The target is HypA/HybF from Bacillota, a protein that helps deliver nickel to hydrogenases. The site combines the end of a helix, several strands and an acidic C-terminal tail, and the binder is an antibody Fv.

Target sequence: MHDTHLIEKIYQSIVTLCKQNSIVKINEINIEVDEGSHIDGPHLLSHLKDRDSEMFGDWTVINVERKPYAKLTAVIKSIDGDGCE

Starting Fv: VH: EVQLLESGGGLVQPGGSLRLSCAASGFTFSGRSMSWVRQAPGKGLEWVSSIDHNDGSTYYADSVKGRFTISRDNSKNTLYLQMNSLRAEDTAVYYCARAVRSIIGDYITIDVWGQGTTVTVSS VL: QAVLTQPASLSASPGASASLTCTLRSGISVGDYYIYWYQQKPGSPPQYLLRYLTDFSKQQGSGVPSRFSGSKDASANAGILLISGLQSEDEADYYCMISQNFRAVFGGGTKLTVL

The predicted pose of the binder on its target:
Amino acid sequence: MHDTHLIEKIYQSIVTLCKQNSIVKINEINIEVDEGSHIDGPHLLSHLKDRDSEMFGDWTVINVERKPYAKLTAVIKSIDGDGCE
Amino acid sequence: EVQLLESGGGLVQPGGSLRLSCAASGFTFSGRSMSWVRQAPGKGLEWVSSIDHNDGSTYYADSVKGRFTISRDNSKNTLYLQMNSLRAEDTAVYYCARAVRSIIGDYITIDVWGQGTTVTVSS
Amino acid sequence: QAVLTQPASLSASPGASASLTCTLRSGISVGDYYIYWYQQKPGSPPQYLLRYLTDFSKQQGSGVPSRFSGSKDASANAGILLISGLQSEDEADYYCMISQNFRAVFGGGTKLTVL
């Protein structure tokens, strides 16, 4: 439940940013999470692919680092990806 | 098989103008940032300019700002570099390059290069 | 006062390893940047090798062998390109690059000779 809520917030933030910047395919995400989180790159990627298999795929790299943040905190440090197909 | 093919290089006198073109194929051109990088004879690489895919924002090295203009025509899959007020130090091979611009963060990743076109500015 | 400094040349034997350095100037920290690496063979355009921020934030260029890898030496304020199992085809010029504010700056390049 805890990680599921944070994962959904991460996904919605990514989708919003990608729509604003005309990104349709994600190549790499660098994200920082609180030290209590169990989120890792492969687990997060699996959830994101389930939500949008066109934007996220086996080409997508998600890097997750832990920082001394408050609970339920994630900071997207960088995103890069491709525009319209 | 991404391909970038530059053209429009040549010999020009100082103070002259030249327009470079880069024909792109093998990828969705409108979805990528594009760059120009030059290399003077016997010298290293120098980034010249980039143009963003999203809003067409442009960036220039200080050495060319105000003299060079990067542009793109997505309907023709073509990148351009208009070079005005040319100087001897602009003599170089000019590479067209494909890039990825971060949407969070402030970096570009140049991942594919063309074969280059030679510009010689001779007094 | 160059932003990135690379040694002009380096020699190593086939089968050995080469460690190419890219030192950032005083006032900026290697830890804050992806360090990009490019290979250029005579008469050819550069080719993207890899970028390295941390062991968790790195990317290998398409088709680039795993014997090419990136790292950093924080005490030297330097990015490092390691080429293991050197082959004669690795003889080339190698450039580092950093990017900030959607601009890029290259190092002066290192000529690697494989003898």

All structures here are predicted, and each verdict on binding comes from scoring their interfaces rather than from measurement. Numbering runs sequentially along each chain, not by an antibody scheme. Each variant is compared with the parent sequence, meaning the best design up to that point.

## Variant 1: heavy-chain R32K

Heavy-chain R32, in CDR-H1, lies against target D82 and forms a salt bridge with it. With lysine there, the variant ranks lower and has no reliably predicted pose. The charge is preserved, so arginine's shape or reach may matter in this background.

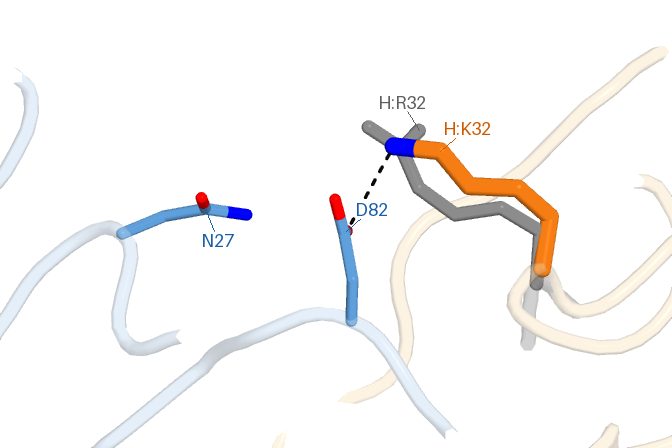
Heavy-chain R32K near target N27 and D82, with the old side chain in gray, the new one in orange and target residues in blue. The close-ups each come from a single predicted structure, whose polar contacts are dashed; the text follows the consensus of the predictions, so the two can differ.

## Variant 2: heavy-chain I104F, light-chain S57Q

Heavy-chain I104, in CDR-H3, touches target L17, I76, K77 and S78 and shares a backbone hydrogen bond with I79. Light-chain S57, in CDR-L2, hydrogen-bonds to target N30. Enlarging both gives what is expected to be a weaker binder. Its placement is uncertain, and crowding at either position could be responsible.

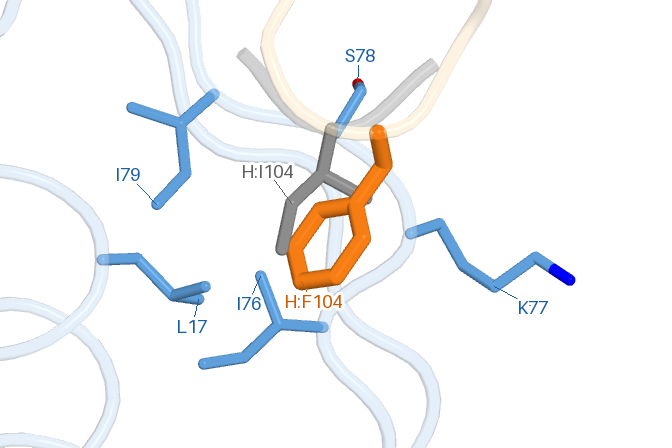
Heavy-chain I104F beside target L17 and I76 through I79.

## Variant 3: light-chain S57D

Here only the serine that bonds to target N30 changes, becoming aspartate. The variant ranks far lower, and no dependable complex emerges. Aspartate adds bulk and negative charge near target E28, either of which could be unfavorable.

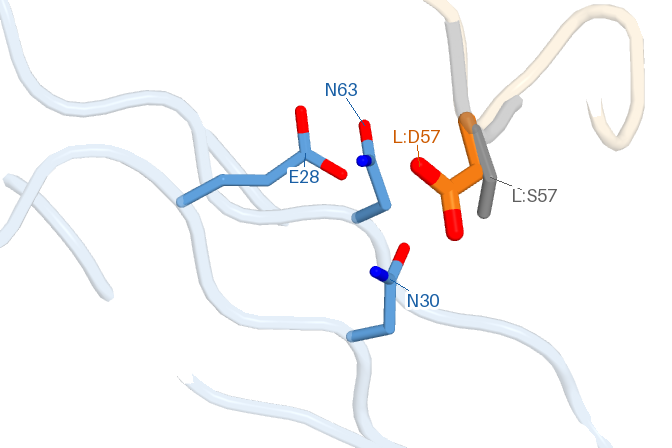
Light-chain S57D, overlaid on the parent's pose, with target E28, N30 and N63.

## Variant 4: heavy-chain T28R and G31D

Both positions face the target's tail: heavy-chain T28 rests on target E85, and heavy-chain G31 bonds backbone to backbone with target G83. Predicted binding is much weaker, with no well-defined pose. An aspartate near the acidic tail is a plausible cause, but its effect cannot be separated from the arginine's.

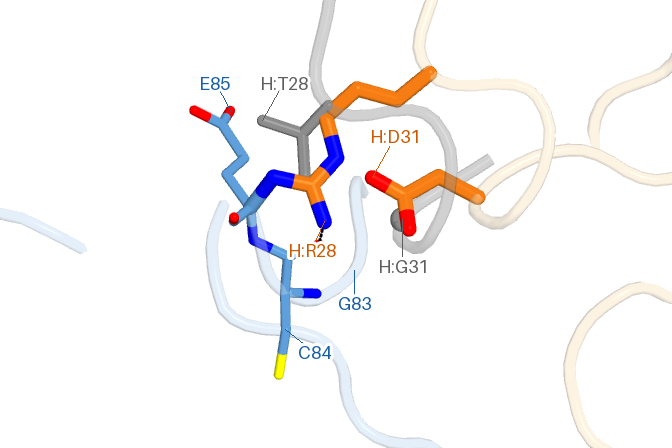
Heavy-chain T28R and G31D along target G83, C84 and E85.

## Variant 5: heavy-chain I104P

Proline replaces the isoleucine that contacts target L17 and the I76 to I79 strand. This variant ranks higher and becomes the parent sequence.

The proline only grazes target K77 and S78, and the backbone bond from this position to target I79 is gone. Heavy-chain I103 also loses target C18, and heavy-chain Y107 loses target S78. In exchange, heavy-chain H53 and R101 hydrogen-bond to the backbones of target S22 and N21, respectively, and heavy-chain N54 settles against S22. Proline restricts the backbone, so it may favor a loop shape that seats the Fv better at the helix end.

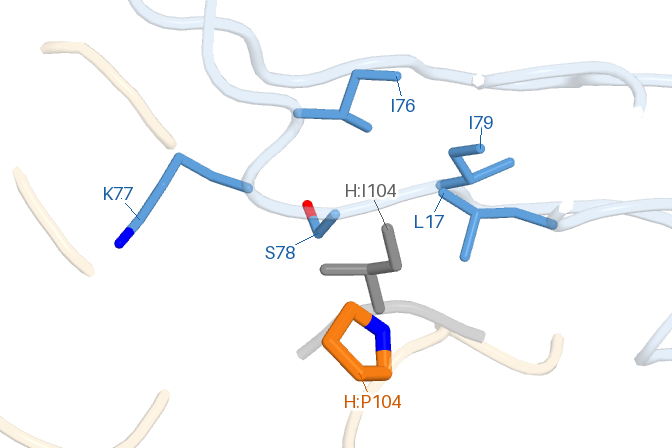
Heavy-chain I104P beside target L17 and I76 through I79.

## Variant 6: heavy-chain H53F

In CDR-H2, heavy-chain H53 bonds to the backbone of target S22 and touches G83. With phenylalanine, the Fv is expected to be a much stronger binder, and the edit is carried forward. The new ring gives up the hydrogen bond and nestles against target S22, D82 and G83. This suggests that nonpolar packing between the target's loop and tail is worth more than that polar contact.

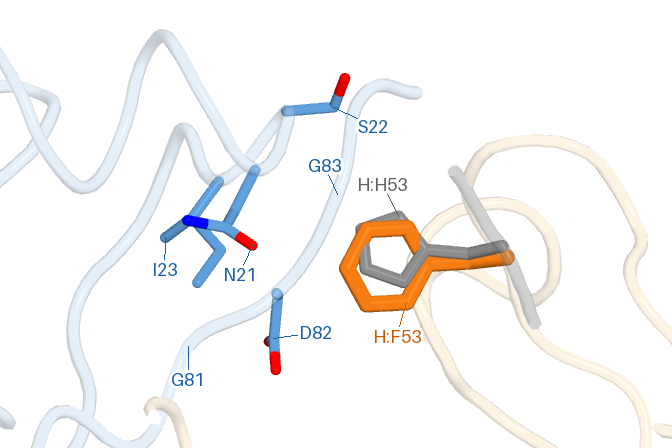
Heavy-chain H53F among target N21 to I23 and G81 to G83.

## Variant 7: heavy-chain I103V, light-chain R51L

Heavy-chain I103 sits against target L17, N21, I23 and I79, with a backbone bond to I79. Light-chain R51, a framework residue, forms salt bridges with target E28 and D80. The double edit falls far below the parent sequence in rank and cannot be placed with confidence. Valine trims a hydrophobic contact and leucine removes a charge, so either or both may be to blame.

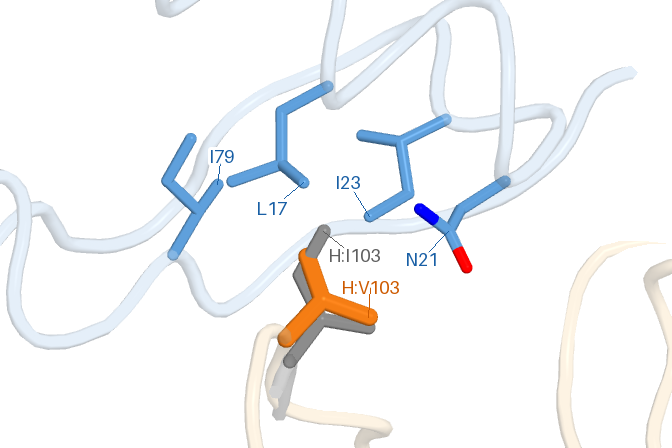
Heavy-chain I103V with target L17, N21, I23 and I79.

## Variant 8: light-chain S57K

In the current parent sequence, light-chain S57 only brushes target N30. Substituting lysine makes for a much weaker predicted binder. Yet the lysine contacts target N30 and K77 and forms salt bridges with E32 and E65, while heavy-chain N54 loses its packing against target S22. These contacts do not explain so large a drop, although all the replacements tried here are larger than serine.

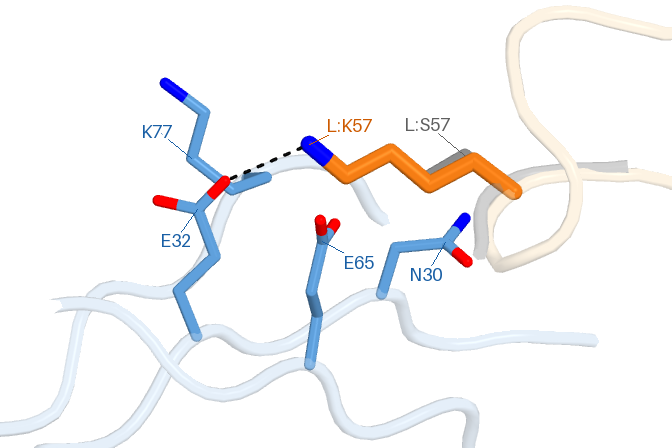
Light-chain S57K with target N30, E32, E65 and K77.

## Variant 9: heavy-chain G31S and R32K

Heavy-chain G31 has its backbone bond to target G83, and heavy-chain R32 its salt bridge to target D82. Together these edits rank higher, and both enter the parent sequence.

Both interactions survive, and the serine adds packing against target G83. Heavy-chain N54 trades target S22 for a hydrogen bond to the C84 backbone, light-chain T54 bonds to target E65, and light-chain S57 presses against target N30. R32K alone ranks lower in variant 1, so its effect probably depends on context. That context includes the edits at heavy-chain 53 and 104, so the serine cannot take sole credit.

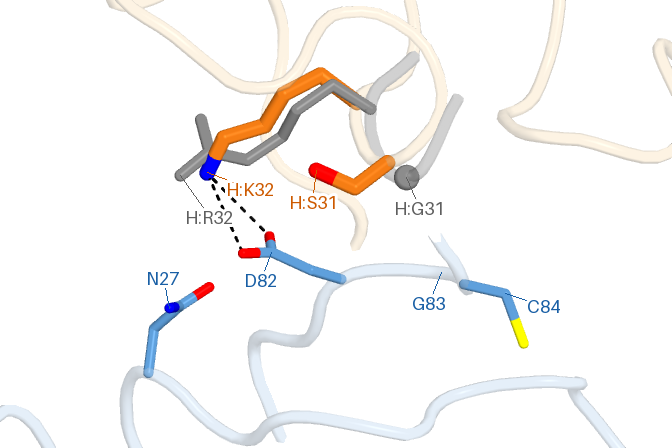
Heavy-chain G31S and R32K near target N27, D82, G83 and C84.

## Variant 10: light-chain R51T

This edit removes the arginine that bridges target E28 and D80. The ranking drops sharply. Threonine makes no consistent target contact, and light-chain Y34, T54 and S57 lose interactions with target N30 or E65, although heavy-chain S31 gains contact with target D82. The long, positive side chain probably anchors the light chain to this acidic surface, which also fits variant 7.

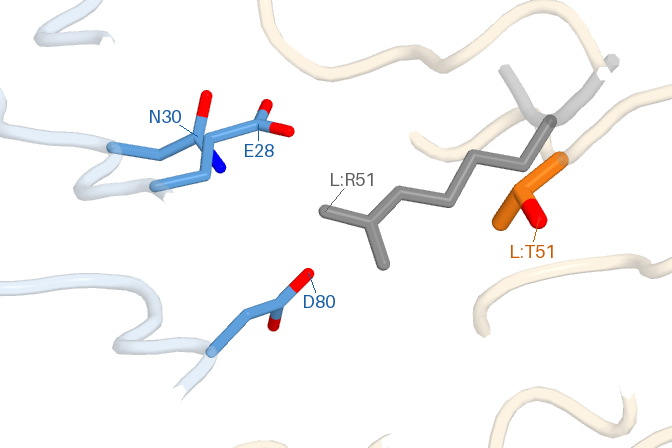
Light-chain R51T facing target E28, N30 and D80.

## Variant 11: heavy-chain S30N

Heavy-chain S30 hydrogen-bonds to the backbone of target C84. Asparagine leaves the ranking about level, so the parent sequence stays. The new side chain leans on target E85 instead, apparently an even trade.

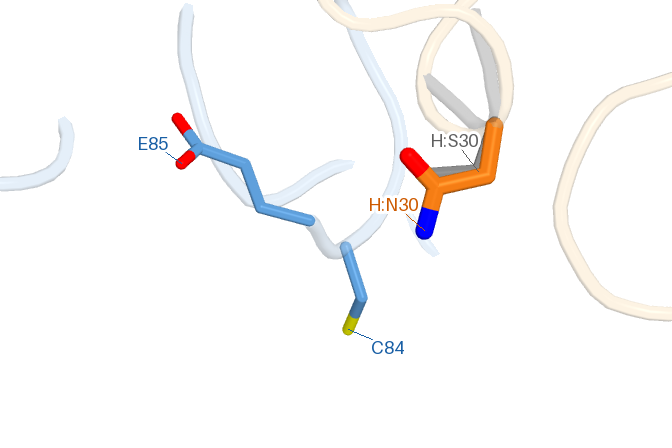
Heavy-chain S30N next to target C84 and E85.

## Variant 12: heavy-chain N54L and S102H

Heavy-chain N54 bonds to the backbone of target C84, and heavy-chain S102 to target D80. Replacing both is expected to weaken binding greatly, and the pose is unresolved. Leucine's side chain cannot hydrogen-bond, and histidine may be too bulky beside D80, but the pair does not reveal which matters more.

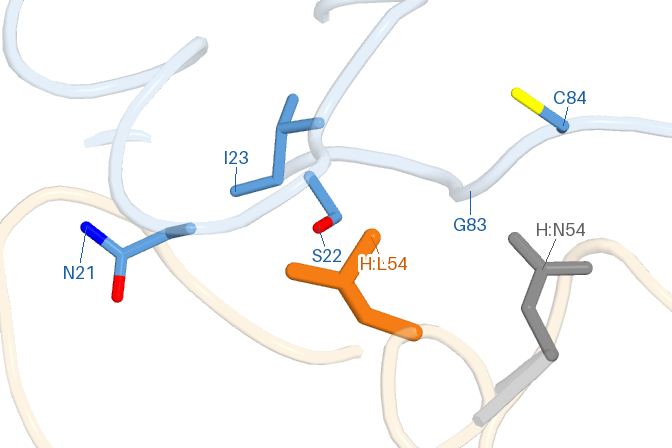
Heavy-chain N54L, overlaid on the parent's pose, with target N21 to I23, G83 and C84.

## Variant 13: light-chain F56N

The ring of light-chain F56, in CDR-L2, lies against target E65. The asparagine variant ranks lower. It still touches E65, so the contacts offer no clear explanation, though a smaller polar side chain may bury less surface.

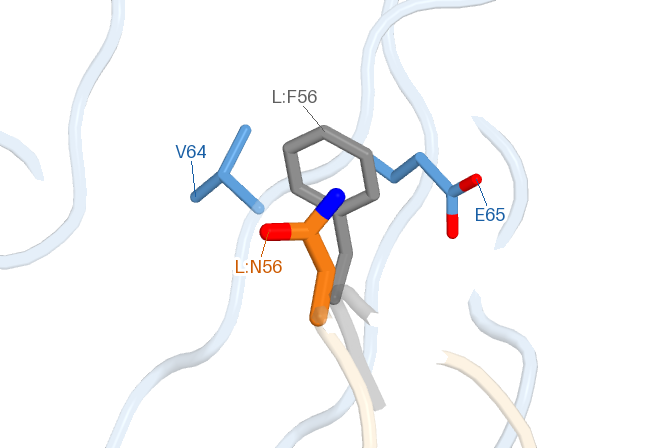
Light-chain F56N beside target V64 and E65.

## Variant 14: heavy-chain N54M

This time the asparagine bonded to target C84 changes alone, to methionine. A weaker binder is predicted. Methionine lies against target N21 and S22 and lacks the bond to the tail. The added packing seems not to repay that loss, consistent with the leucine in variant 12.

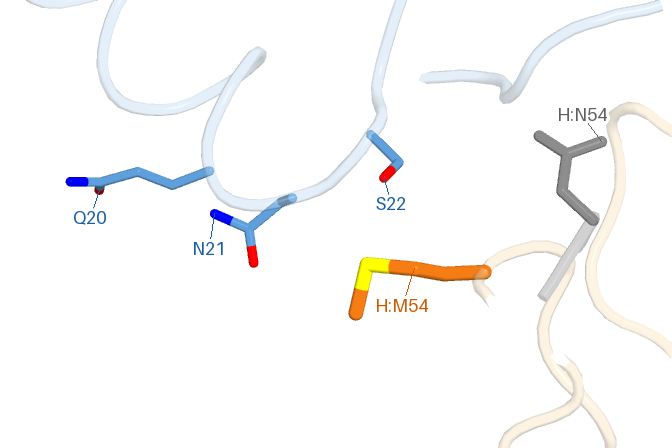
Heavy-chain N54M, with the parent overlaid on the new pose, near target Q20, N21 and S22.

## Variant 15: heavy-chain F53W

Heavy-chain F53 fits against target S22, I23, D82 and G83. Tryptophan ranks far lower. It keeps those partners except S22, while heavy-chain N54 switches from target C84 back to S22 and light-chain T54 loses its bond to target E65. The larger ring may overfill the space and shift the Fv.

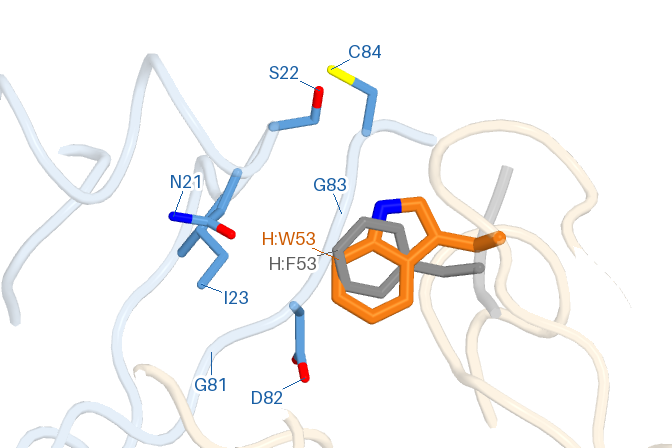
Heavy-chain F53W among target N21 to I23 and G81 to C84.

## Variant 16: heavy-chain R101Y

Heavy-chain R101, in CDR-H3, lies along target N21 and bonds to both its side chain and backbone, while its own backbone pairs with target G81. With tyrosine, the Fv is expected to be a weaker binder. Most contacts remain, but the bond to the N21 backbone is lost, and the ring touches target I23 as heavy-chain F53 loses that contact. Arginine may be better suited to capping the helix end without disturbing F53.

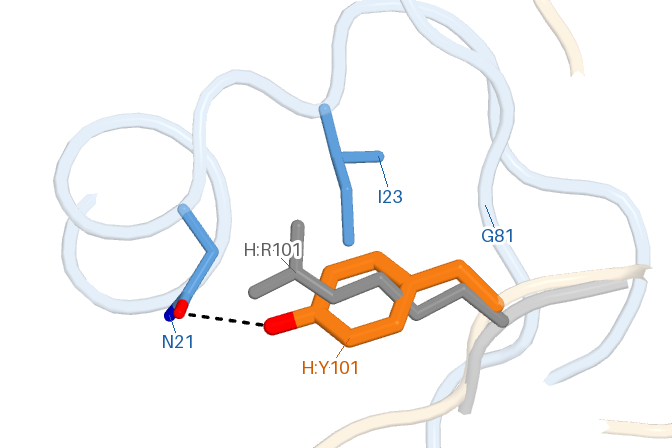
Heavy-chain R101Y with target N21, I23 and G81.

## What the predictions favor

The best design is variant 9, which carries heavy-chain G31S, R32K, H53F and I104P with an unchanged light chain. It ranks far higher than the start, and its interface is confidently predicted.

Final Fv: VH: EVQLLESGGGLVQPGGSLRLSCAASGFTFSSKSMSWVRQAPGKGLEWVSSIDFNDGSTYYADSVKGRFTISRDNSKNTLYLQMNSLRAEDTAVYYCARAVRSIPGDYITIDVWGQGTTVTVSS VL: QAVLTQPASLSASPGASASLTCTLRSGISVGDYYIYWYQQKPGSPPQYLLRYLTDFSKQQGSGVPSRFSGSKDASANAGILLISGLQSEDEADYYCMISQNFRAVFGGGTKLTVL

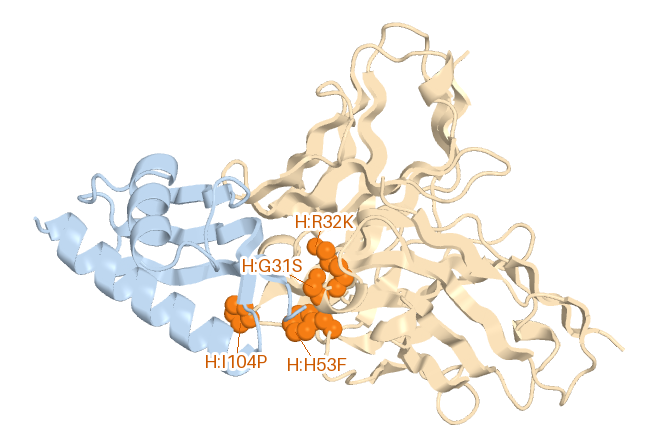
The whole final complex, with the target in pale blue, the binder in pale orange and side chains that differ from the start as orange spheres.

The predictions favor phenylalanine at heavy-chain 53, between the target's S22 loop and tail, over histidine or tryptophan. In CDR-H3 they favor proline at 104 and arginine at 101 against target N21. Heavy-chain I103 covers target L17 and I23, and heavy-chain S102 bonds to target D80, though neither is tested alone. Along the tail, the preferred set is heavy-chain S31 with a positive K32 facing target D82, plus a hydrogen-bonding N54, while position 30 accepts serine or asparagine.

On the light chain, the predictions favor R51 against target E28 and D80, an aromatic F56 and a small serine at 57. They argue against removing that arginine, putting larger or charged residues at light-chain 57, and making heavy-chain 54 hydrophobic, even when the replacement appears to gain contacts.